# Side-chain replacements in a minibinder against a probable molybdenum cofactor guanylyltransferase

The target is a probable molybdenum cofactor guanylyltransferase from Paenibacillaceae.

Target sequence: MEISAIILAGGRSSRMGRNKAMLPLAGVPVIERLIGQLEQVVGHIVIAGGNNDTYGHLGVEVVHDVFPEKGPLSGLHAGLTACSTLWSLVVACDMPFADQRVFRQIVESTANAESDQGLDKKGETDKKRTEAIVASVGGRLHPLLGAYRRSVLPGLSQELINGNLKMTKWVESLQAEYVDEKILCASTGLPPELLQFNMNKPDDYLYAKRIFNSEV

Starting binder sequence: GWTSRELTRLFDQVYASGNFSNRELADLAHYIMEYDMFDGMINAGEYQLARSSSREKRRRLQSNLRYYRRRLNYFEGQIDRVDDRHRRLRQ

Co-folded model of the target and the binder:
């Protein structure tokens, strides 16, 4: 089953703001690292860049929001719209430790979800059709580390039109399966702290920088 | 200019010295992050400029690069000041 990936790299910065995706770790910008890891797992990569035009050199499709200034749901909507595959993997650009081991686990979960749905012709309600795979780490859901079925688009568009911008509330409305922390840690060898790590502050960047530079 | 490894080493030395407040350490972390970001954006912009023949795209890239270089220089100056003070305080 072919799958696409969406890197969420849109930011609030409209003019000349910070671009976390371009921060280098061991000499490689985070967004280039993510592309390199995803290329091992998916057949198509899209960058949902908001209104940011700094990604044009990366050799992958960059898309802009249809619903500007509406947060990460807007970026997800733009990315899903640009992908033709049944499922799309999603990763936020501020997760530098997400790598192909994590992505393979998520892709495997989408394949399992489709296999279970295709064999059950019992006439059960649509509640059995999985729409999202979401990482569950540190006792929290991480909606921007997972995968979404393209069929979520009409409902997502409606949420954006209605101004319902809370990612966790939207995910709660979906038929979601969760990739458990124990499964992710076992399959990757990564501790929970790295699996859920987001670069939100300069100290976070220096922390990630040290880990990526500690190769002596 | 500063390499990525030099900046990490500087921060670690400044931190270990005990001569700087938490506010000063947070400022240095901020300067280092901004410096690294603009350095990366300059490299990306220069790559695109070298491959672009569009007059309008080239003009836009050049305008962005001028801004990025000004920001890089500003943060380099801030880092240099911390480095200079650190070297003086070691004695």
């Amino acid at each position: 089953m072919e799958i696409s990936a969406i890197i969420l790299a849109g930011g609030r910065s409209s003019r000349m703001g910070r671009n976390k995706a371009m921060l280098p770790l061991a000499g490689v910008p985070v967004i280039e690292r993510l592309i390199g890891q995803l290329e091992q797992v998916v057949g198509h990569i899209v960058i949902a860049g908001g209104n940011n035009d700094t990604y044009g050199h990366l050799g992958v499709e960059v898309v802009h929001d249809v619903f500007p200034e509406k947060g990460p749901l807007s970026g997800l909507h733009a990315g899903l719209t640009a992908c033709s595959t049944l499922w799309s993997l999603v990763v936020a650009c501020d997760m530098p430790f997400a790598d192909q081991r994590v992505f393979r686990q998520i892709v495997e979960s989408t394949a399992n979800a489709e296999s279970d749905q295709g064999l059950d012709k019992k006439g059960e309600t649509d509640k059995k059709r999985t729409e999202a795979i979401v990482a569950s780490v540190g006792g929290r859901l991480h909606p921007l580390l997972g995968a979404y079925r393209r069929s979520v688009l009409p409902g997502l568009s409606q949420e954006l039109i209605n101004g319902n911008l809370k990612m966790t509330k939207w995910v709660e409305s979906l038929q979601a399966e969760y990739v458990d922390e124990k499964i992710l840690c076992a399959s990757t060898g990564l501790p929970p702290e790295l699996l859920q790590f987001n670069m939100n502050k300069p100290d976070d960047y220096l922390y990630a920088k040290r880990i990526f530079n500690s190769e002596v | 200019g500063w390499t990525s490894r030099e900046l990490t080493r500087l921060f670690d030395q400044v931190y270990a010295s005990g001569n700087f407040s938490n506010r000063e350490l947070a400022d240095l972390a901020h300067y280092i992050m901004e410096y690294d970001m603009f350095d990366g954006m300059i490299n990306a912009g220069e790559y695109q400029l070298a491959r672009s023949s569009s007059r309008e795209k080239r003009r836009r890239l050049q305008s962005n690069l001028r801004y990025y270089r000004r920001r890089l220089n500003y943060f380099e100056g801030q880092i240099d000041r911390v480095d200079d003070r650190h070297r003086r305080l070691r004695q």

All structures and effects on binding described here are computed, not measured.

## Helices 1 and 2 around target Leu23 and Lys209

The first candidate changes binder serine 4 to phenylalanine and aspartate 36 to valine, and is predicted to be strongly deleterious. In the starting design, Ser4 hydrogen-bonds to target Lys209, while Asp36 forms a salt bridge with that lysine and a hydrogen bond with target Tyr205. The candidate cannot be placed reliably on the target, possibly because neither new side chain can make these polar contacts.

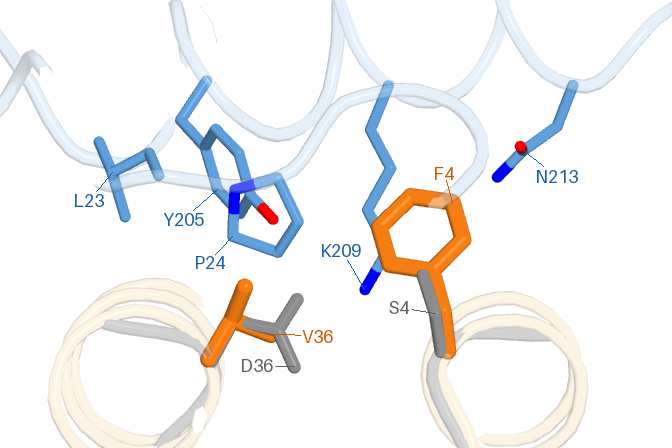
Aspartate 36 to valine and serine 4 to phenylalanine, laid onto the starting pose near target Tyr205 and Lys209, with old side chains gray, new ones orange and target residues blue. The close-ups each come from a single predicted structure, whose polar contacts are dashed; the text follows the consensus of the predictions, so the two can differ.

Changing binder methionine 37 to isoleucine is predicted to be very harmful. Met37 lies against target Arg18, Asn19 and Leu23, and no dependable binding mode emerges with isoleucine. A shorter, branched side chain may fit this surface poorly despite being hydrophobic.

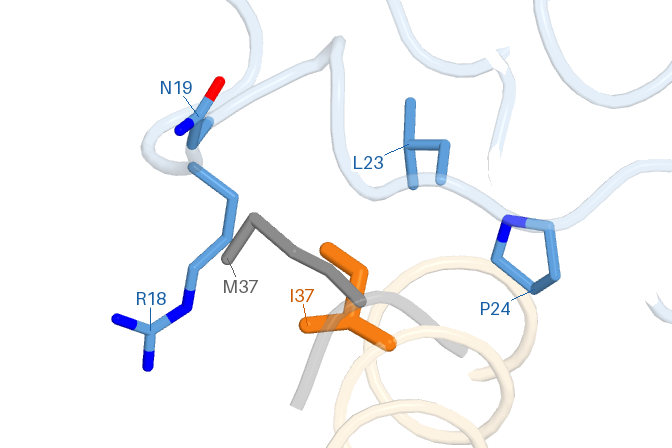
Methionine 37 to isoleucine, beside target Arg18, Asn19 and Leu23.

Together, glutamine 13 to arginine and aspartate 36 to glutamate are predicted to be strongly beneficial, and this candidate becomes the running best. Binder position 13 has no stable target contact before or after. Glu36 keeps the aspartate's contacts with target Pro24, Tyr205 and Lys209. Its extra methylene may let the carboxylate reach them more comfortably, but neither replacement is tested alone.

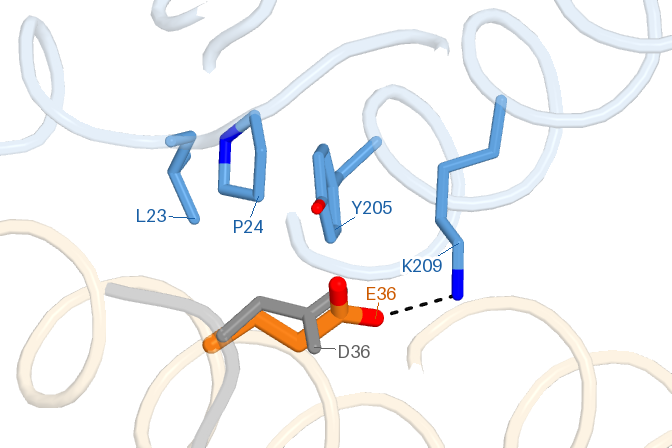
Aspartate 36 to glutamate, with target Pro24, Tyr205 and Lys209.

## Contacts with target His57, Leu206 and Asn19

Glutamine 48 to lysine is predicted to be highly deleterious. Binder Gln48 rests against target Gly56 and His57. Lysine keeps the His57 contact and hydrogen-bonds to the backbone of target Asp53, but leaves Gly56; elsewhere, binder Glu36 gains packing against target Lys209. The site may prefer a neutral amide, although the contacts do not explain so large a loss.

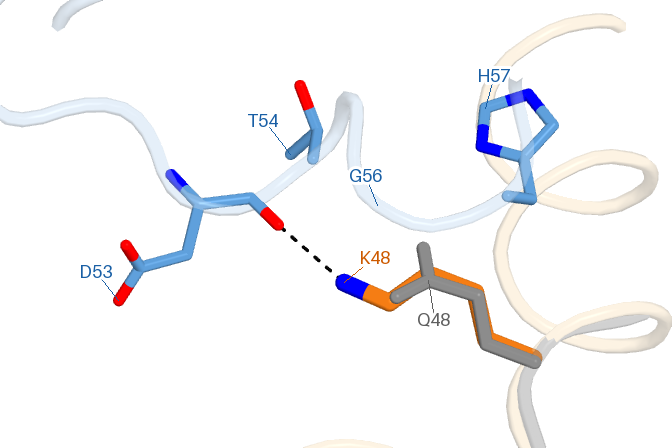
Glutamine 48 to lysine, near target Asp53, Gly56 and His57.

The replacement of phenylalanine 11 to tyrosine is predicted to be helpful and is carried forward in the running best. Both binder rings pack against target Leu206. The added hydroxyl makes no new target contact, so the source of the gain is unclear.

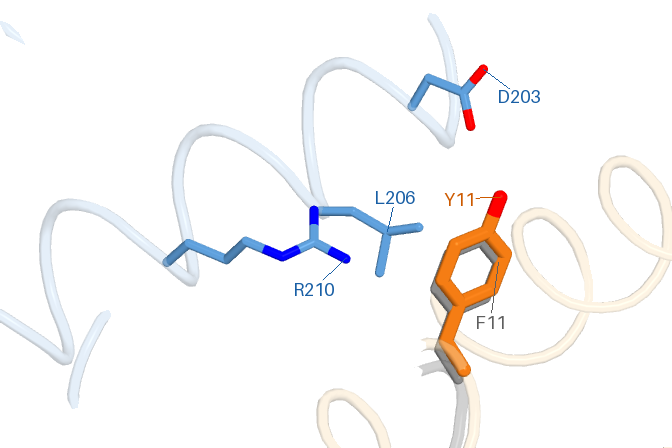
Phenylalanine 11 to tyrosine, with target Asp203, Leu206 and Arg210.

A candidate with methionine 37 to glutamine is predicted to be deleterious. Binder Gln37 retains the packing against target Arg18, Asn19, Lys20 and Leu23, and adds hydrogen bonds to the Asn19 and Lys20 backbone. Binder Met33 and Phe38 also pick up target Lys20 and Gly17, respectively. These gains may not repay the cost of stripping water from an amide.

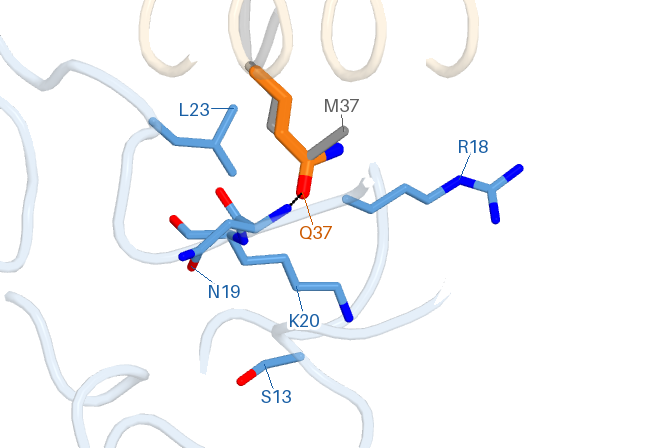
Methionine 37 to glutamine, among target Arg18, Asn19, Lys20 and Leu23.

## Helix 3 and the neighbouring part of helix 2

Glycine 45 to alanine, combined with arginine 85 to lysine, is predicted to be neutral. Neither binder position engages the target consistently with either side chain, and the running best stays unchanged.

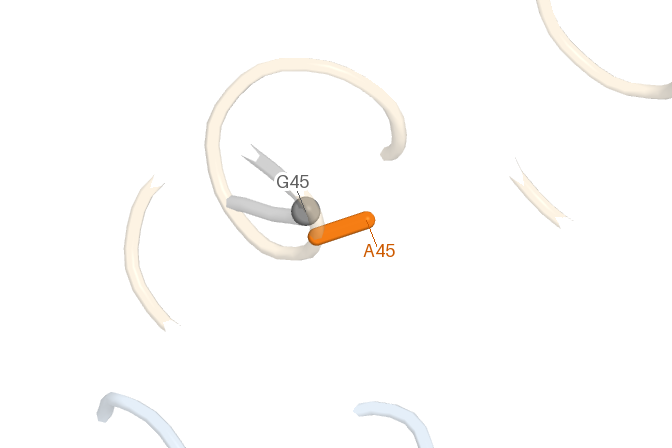
Glycine 45 to alanine, with no target residue close enough to draw.

On its own, arginine 85 to lysine is predicted to be harmless, but it is not retained. This binder position keeps its positive charge and remains away from the target. The result suggests that Ala45 also has little effect in the preceding pair.

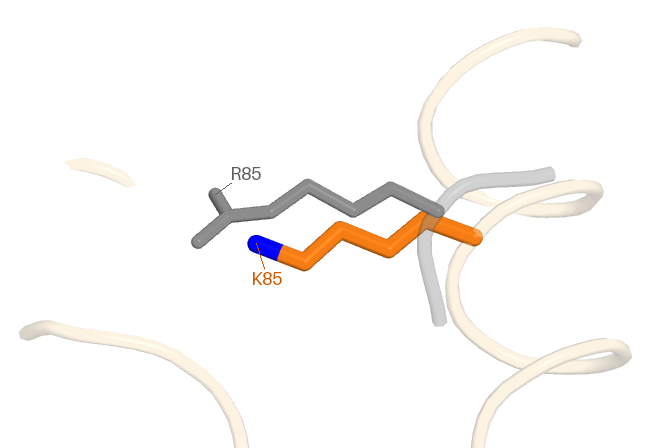
Arginine 85 to lysine, with no target residue within drawing range.

Arginine 60 to lysine is predicted to be neutral and is not adopted. Although binder Arg60 forms a salt bridge with target Asp53 in the starting design, it only grazes that residue in the running best, as does lysine. There appears to be little to lose here.

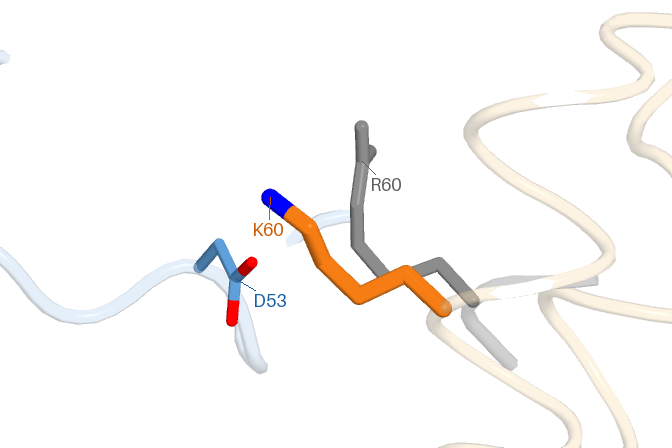
Arginine 60 to lysine, near target Asp53.

## Helices 1 and 2 across the target's loops and helices

Changing methionine 33 to isoleucine is predicted to be severely harmful. Binder Met33 packs among target Leu23, Pro202 and Tyr205, spanning a loop and a helix. With isoleucine the binder's placement becomes uncertain, which suggests that this hydrophobic patch needs a long, flexible side chain.

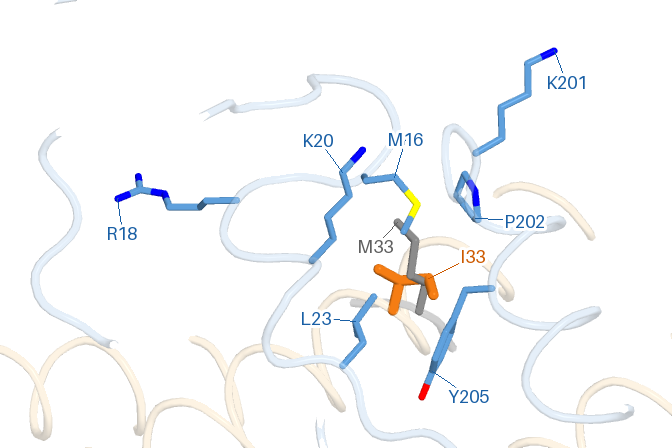
Methionine 33 to isoleucine, among target Leu23, Pro202 and Tyr205.

The pairing of arginine 5 to threonine with methionine 41 to leucine is predicted to be strongly deleterious. Binder Thr5 loses the arginine's contact with target Asn213. Leu41 keeps target Met22 but trades Arg18 and Asn19 for Thr54, and binder Met37 loses target Lys20. Weaker packing along this target loop is plausible, although either replacement could be responsible.

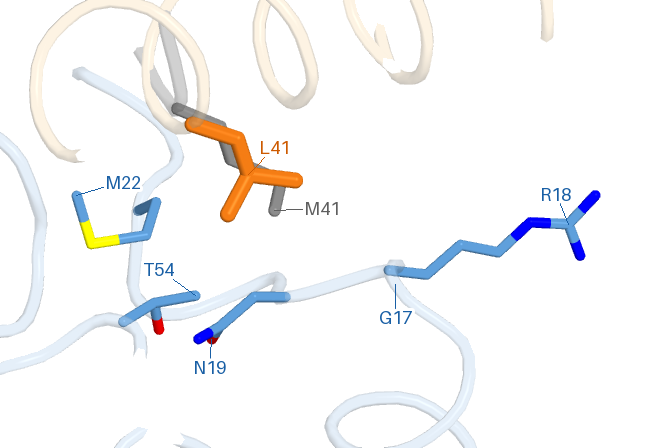
Methionine 41 to leucine, with target Arg18, Asn19, Met22 and Thr54.

Glutamate 34 to arginine is predicted to be very harmful. Binder Glu34 forms a salt bridge with target Arg18, whereas the new arginine merely brushes target Met16. Binder Met41 also loses its contact with Arg18. The charge reversal probably turns an attraction into a repulsion.

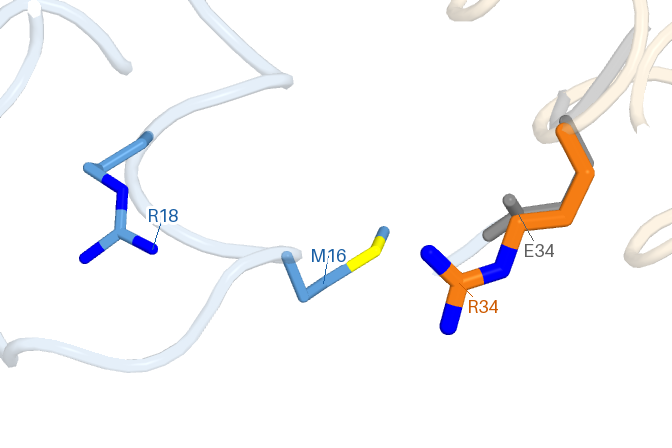
Glutamate 34 to arginine, beside target Met16 and Arg18.

When arginine 5 to threonine accompanies glutamate 36 to tyrosine, the effect is predicted to be highly deleterious. No reliable complex is obtained. Tyrosine cannot reproduce the salt bridge from binder Glu36 to target Lys209 and may crowd target Pro24 and Tyr205. Removing binder Arg5, which lies against target Asn213, may also contribute.

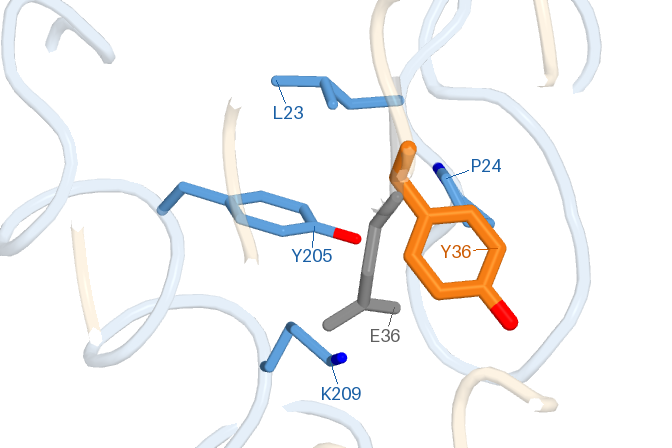
Glutamate 36 to tyrosine, with target Pro24, Tyr205 and Lys209.

Serine 4 to glutamate and glutamine 48 to histidine are jointly predicted to be harmful. Binder Glu4 keeps the backbone hydrogen bond to target Lys209 but loses the serine's side-chain bond. It packs against target Pro24 and Ala26, and hydrogen-bonds to Asn213 and the backbone of Ala26 and Gly27. Binder His48 retains target Gly56 and His57, adding contact with Thr54 and hydrogen bonds to the Thr54 and Gly56 backbone. Binder Ala44 also reaches target Met22. This richer network does not account for the decline.

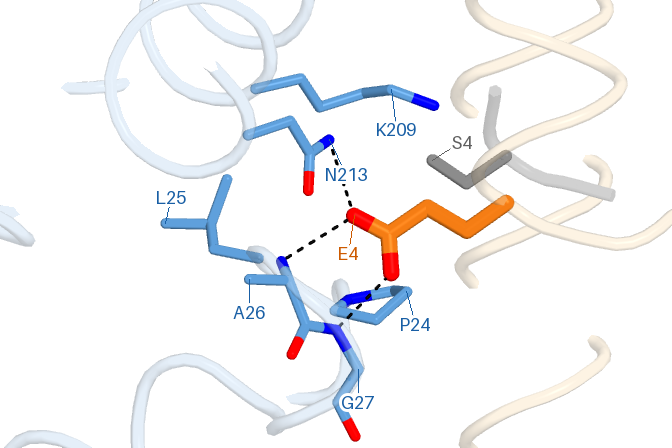
Serine 4 to glutamate, near target Pro24, Ala26, Gly27, Lys209 and Asn213.

Converting glutamate 34 to glutamine is predicted to be strongly deleterious. The salt bridge to target Arg18 disappears, leaving only glancing contact with target Met16 and Gly17. Binder Met37 and Met41 also lose target Lys20 and Arg18, respectively. Because glutamine is close to glutamate in size, the negative charge seems to be what matters.

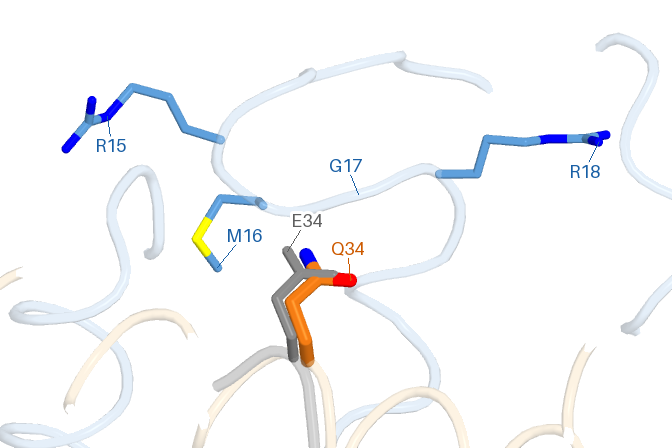
Glutamate 34 to glutamine, beside target Met16, Gly17 and Arg18.

Glutamate 36 to glutamine is predicted to be severely harmful, and the binder has no well-defined position on the target. An amide could in principle still hydrogen-bond to target Tyr205, but cannot form a salt bridge with target Lys209. This single replacement points to a need for the acid, consistent with the candidates containing valine or tyrosine here.

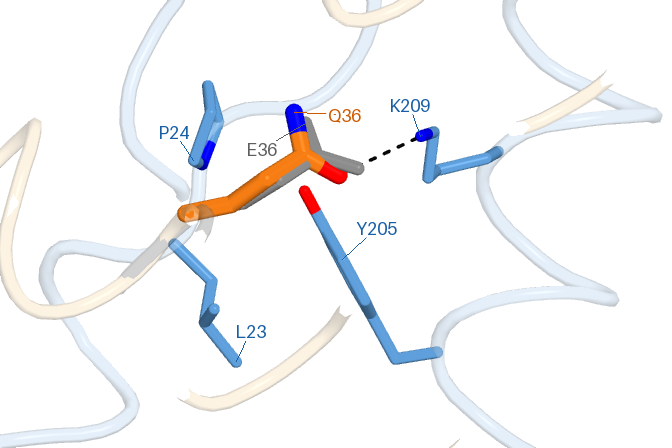
Glutamate 36 to glutamine, with target Pro24, Tyr205 and Lys209.

The combination of glutamate 34 to aspartate and methionine 41 to glutamate is predicted to be deleterious. Binder Asp34 preserves the salt bridge with target Arg18. Glu41 exchanges target Arg18, Asn19 and Met22 for Gly17 and Thr54, while binder Tyr67 gains target Met16. The lost methionine packing is a plausible cause, but the shorter acid at position 34 may share in it.

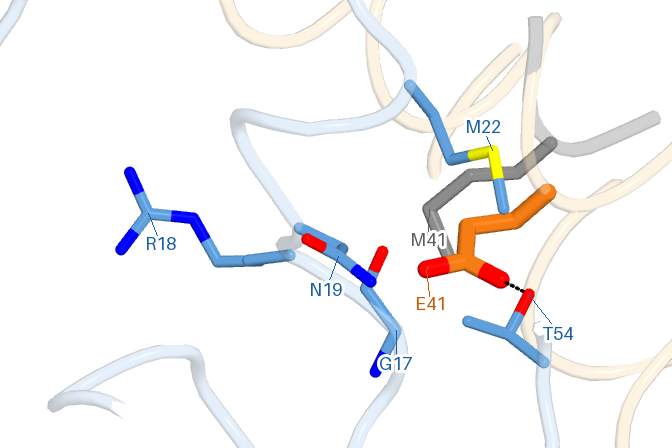
Methionine 41 to glutamate, among target Gly17, Arg18, Asn19, Met22 and Thr54.

Histidine 30 to alanine is predicted to be neutral, leaving the running best in place. Binder His30 only skims target Pro202, and alanine packs against the same residue, so the imidazole ring appears dispensable.

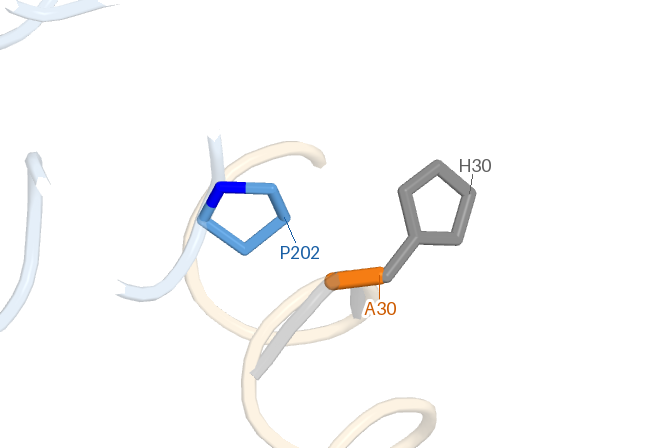
Histidine 30 to alanine, next to target Pro202.

## The whole interface

The best design overall carries phenylalanine 11 to tyrosine, glutamine 13 to arginine and aspartate 36 to glutamate. Relative to the start, this set is predicted to be strongly beneficial, and the interface is modelled with confidence.

Final binder sequence: GWTSRELTRLYDRVYASGNFSNRELADLAHYIMEYEMFDGMINAGEYQLARSSSREKRRRLQSNLRYYRRRLNYFEGQIDRVDDRHRRLRQ

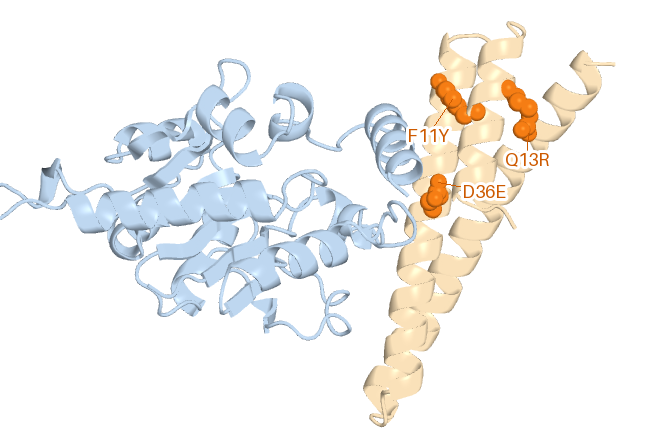
The final complex, with the target pale blue, the binder pale orange and side chains that differ from the start as orange spheres.

The predictions favor acids on binder helix 2: Glu34 facing target Arg18, and Glu36 facing target Tyr205 and Lys209. Beside them, they favor long, flexible hydrophobic side chains, with Met33 against target Leu23, Pro202 and Tyr205, and Met37 along target Arg18, Asn19, Lys20 and Leu23. Tyrosine is preferred at binder position 11, over target Leu206, and glutamine at position 48, against target Gly56 and His57. Keeping binder Ser4, Arg5 and Met41 also looks favorable, though that evidence comes only from paired replacements. Binder positions 30, 45, 60 and 85 tolerate the changes tried.

The predictions disfavor removing either negative charge, putting isoleucine at binder position 33 or 37, and placing an amide at 37 or lysine at 48. Added hydrogen bonds to the target backbone are not, by themselves, a sign of better predicted binding.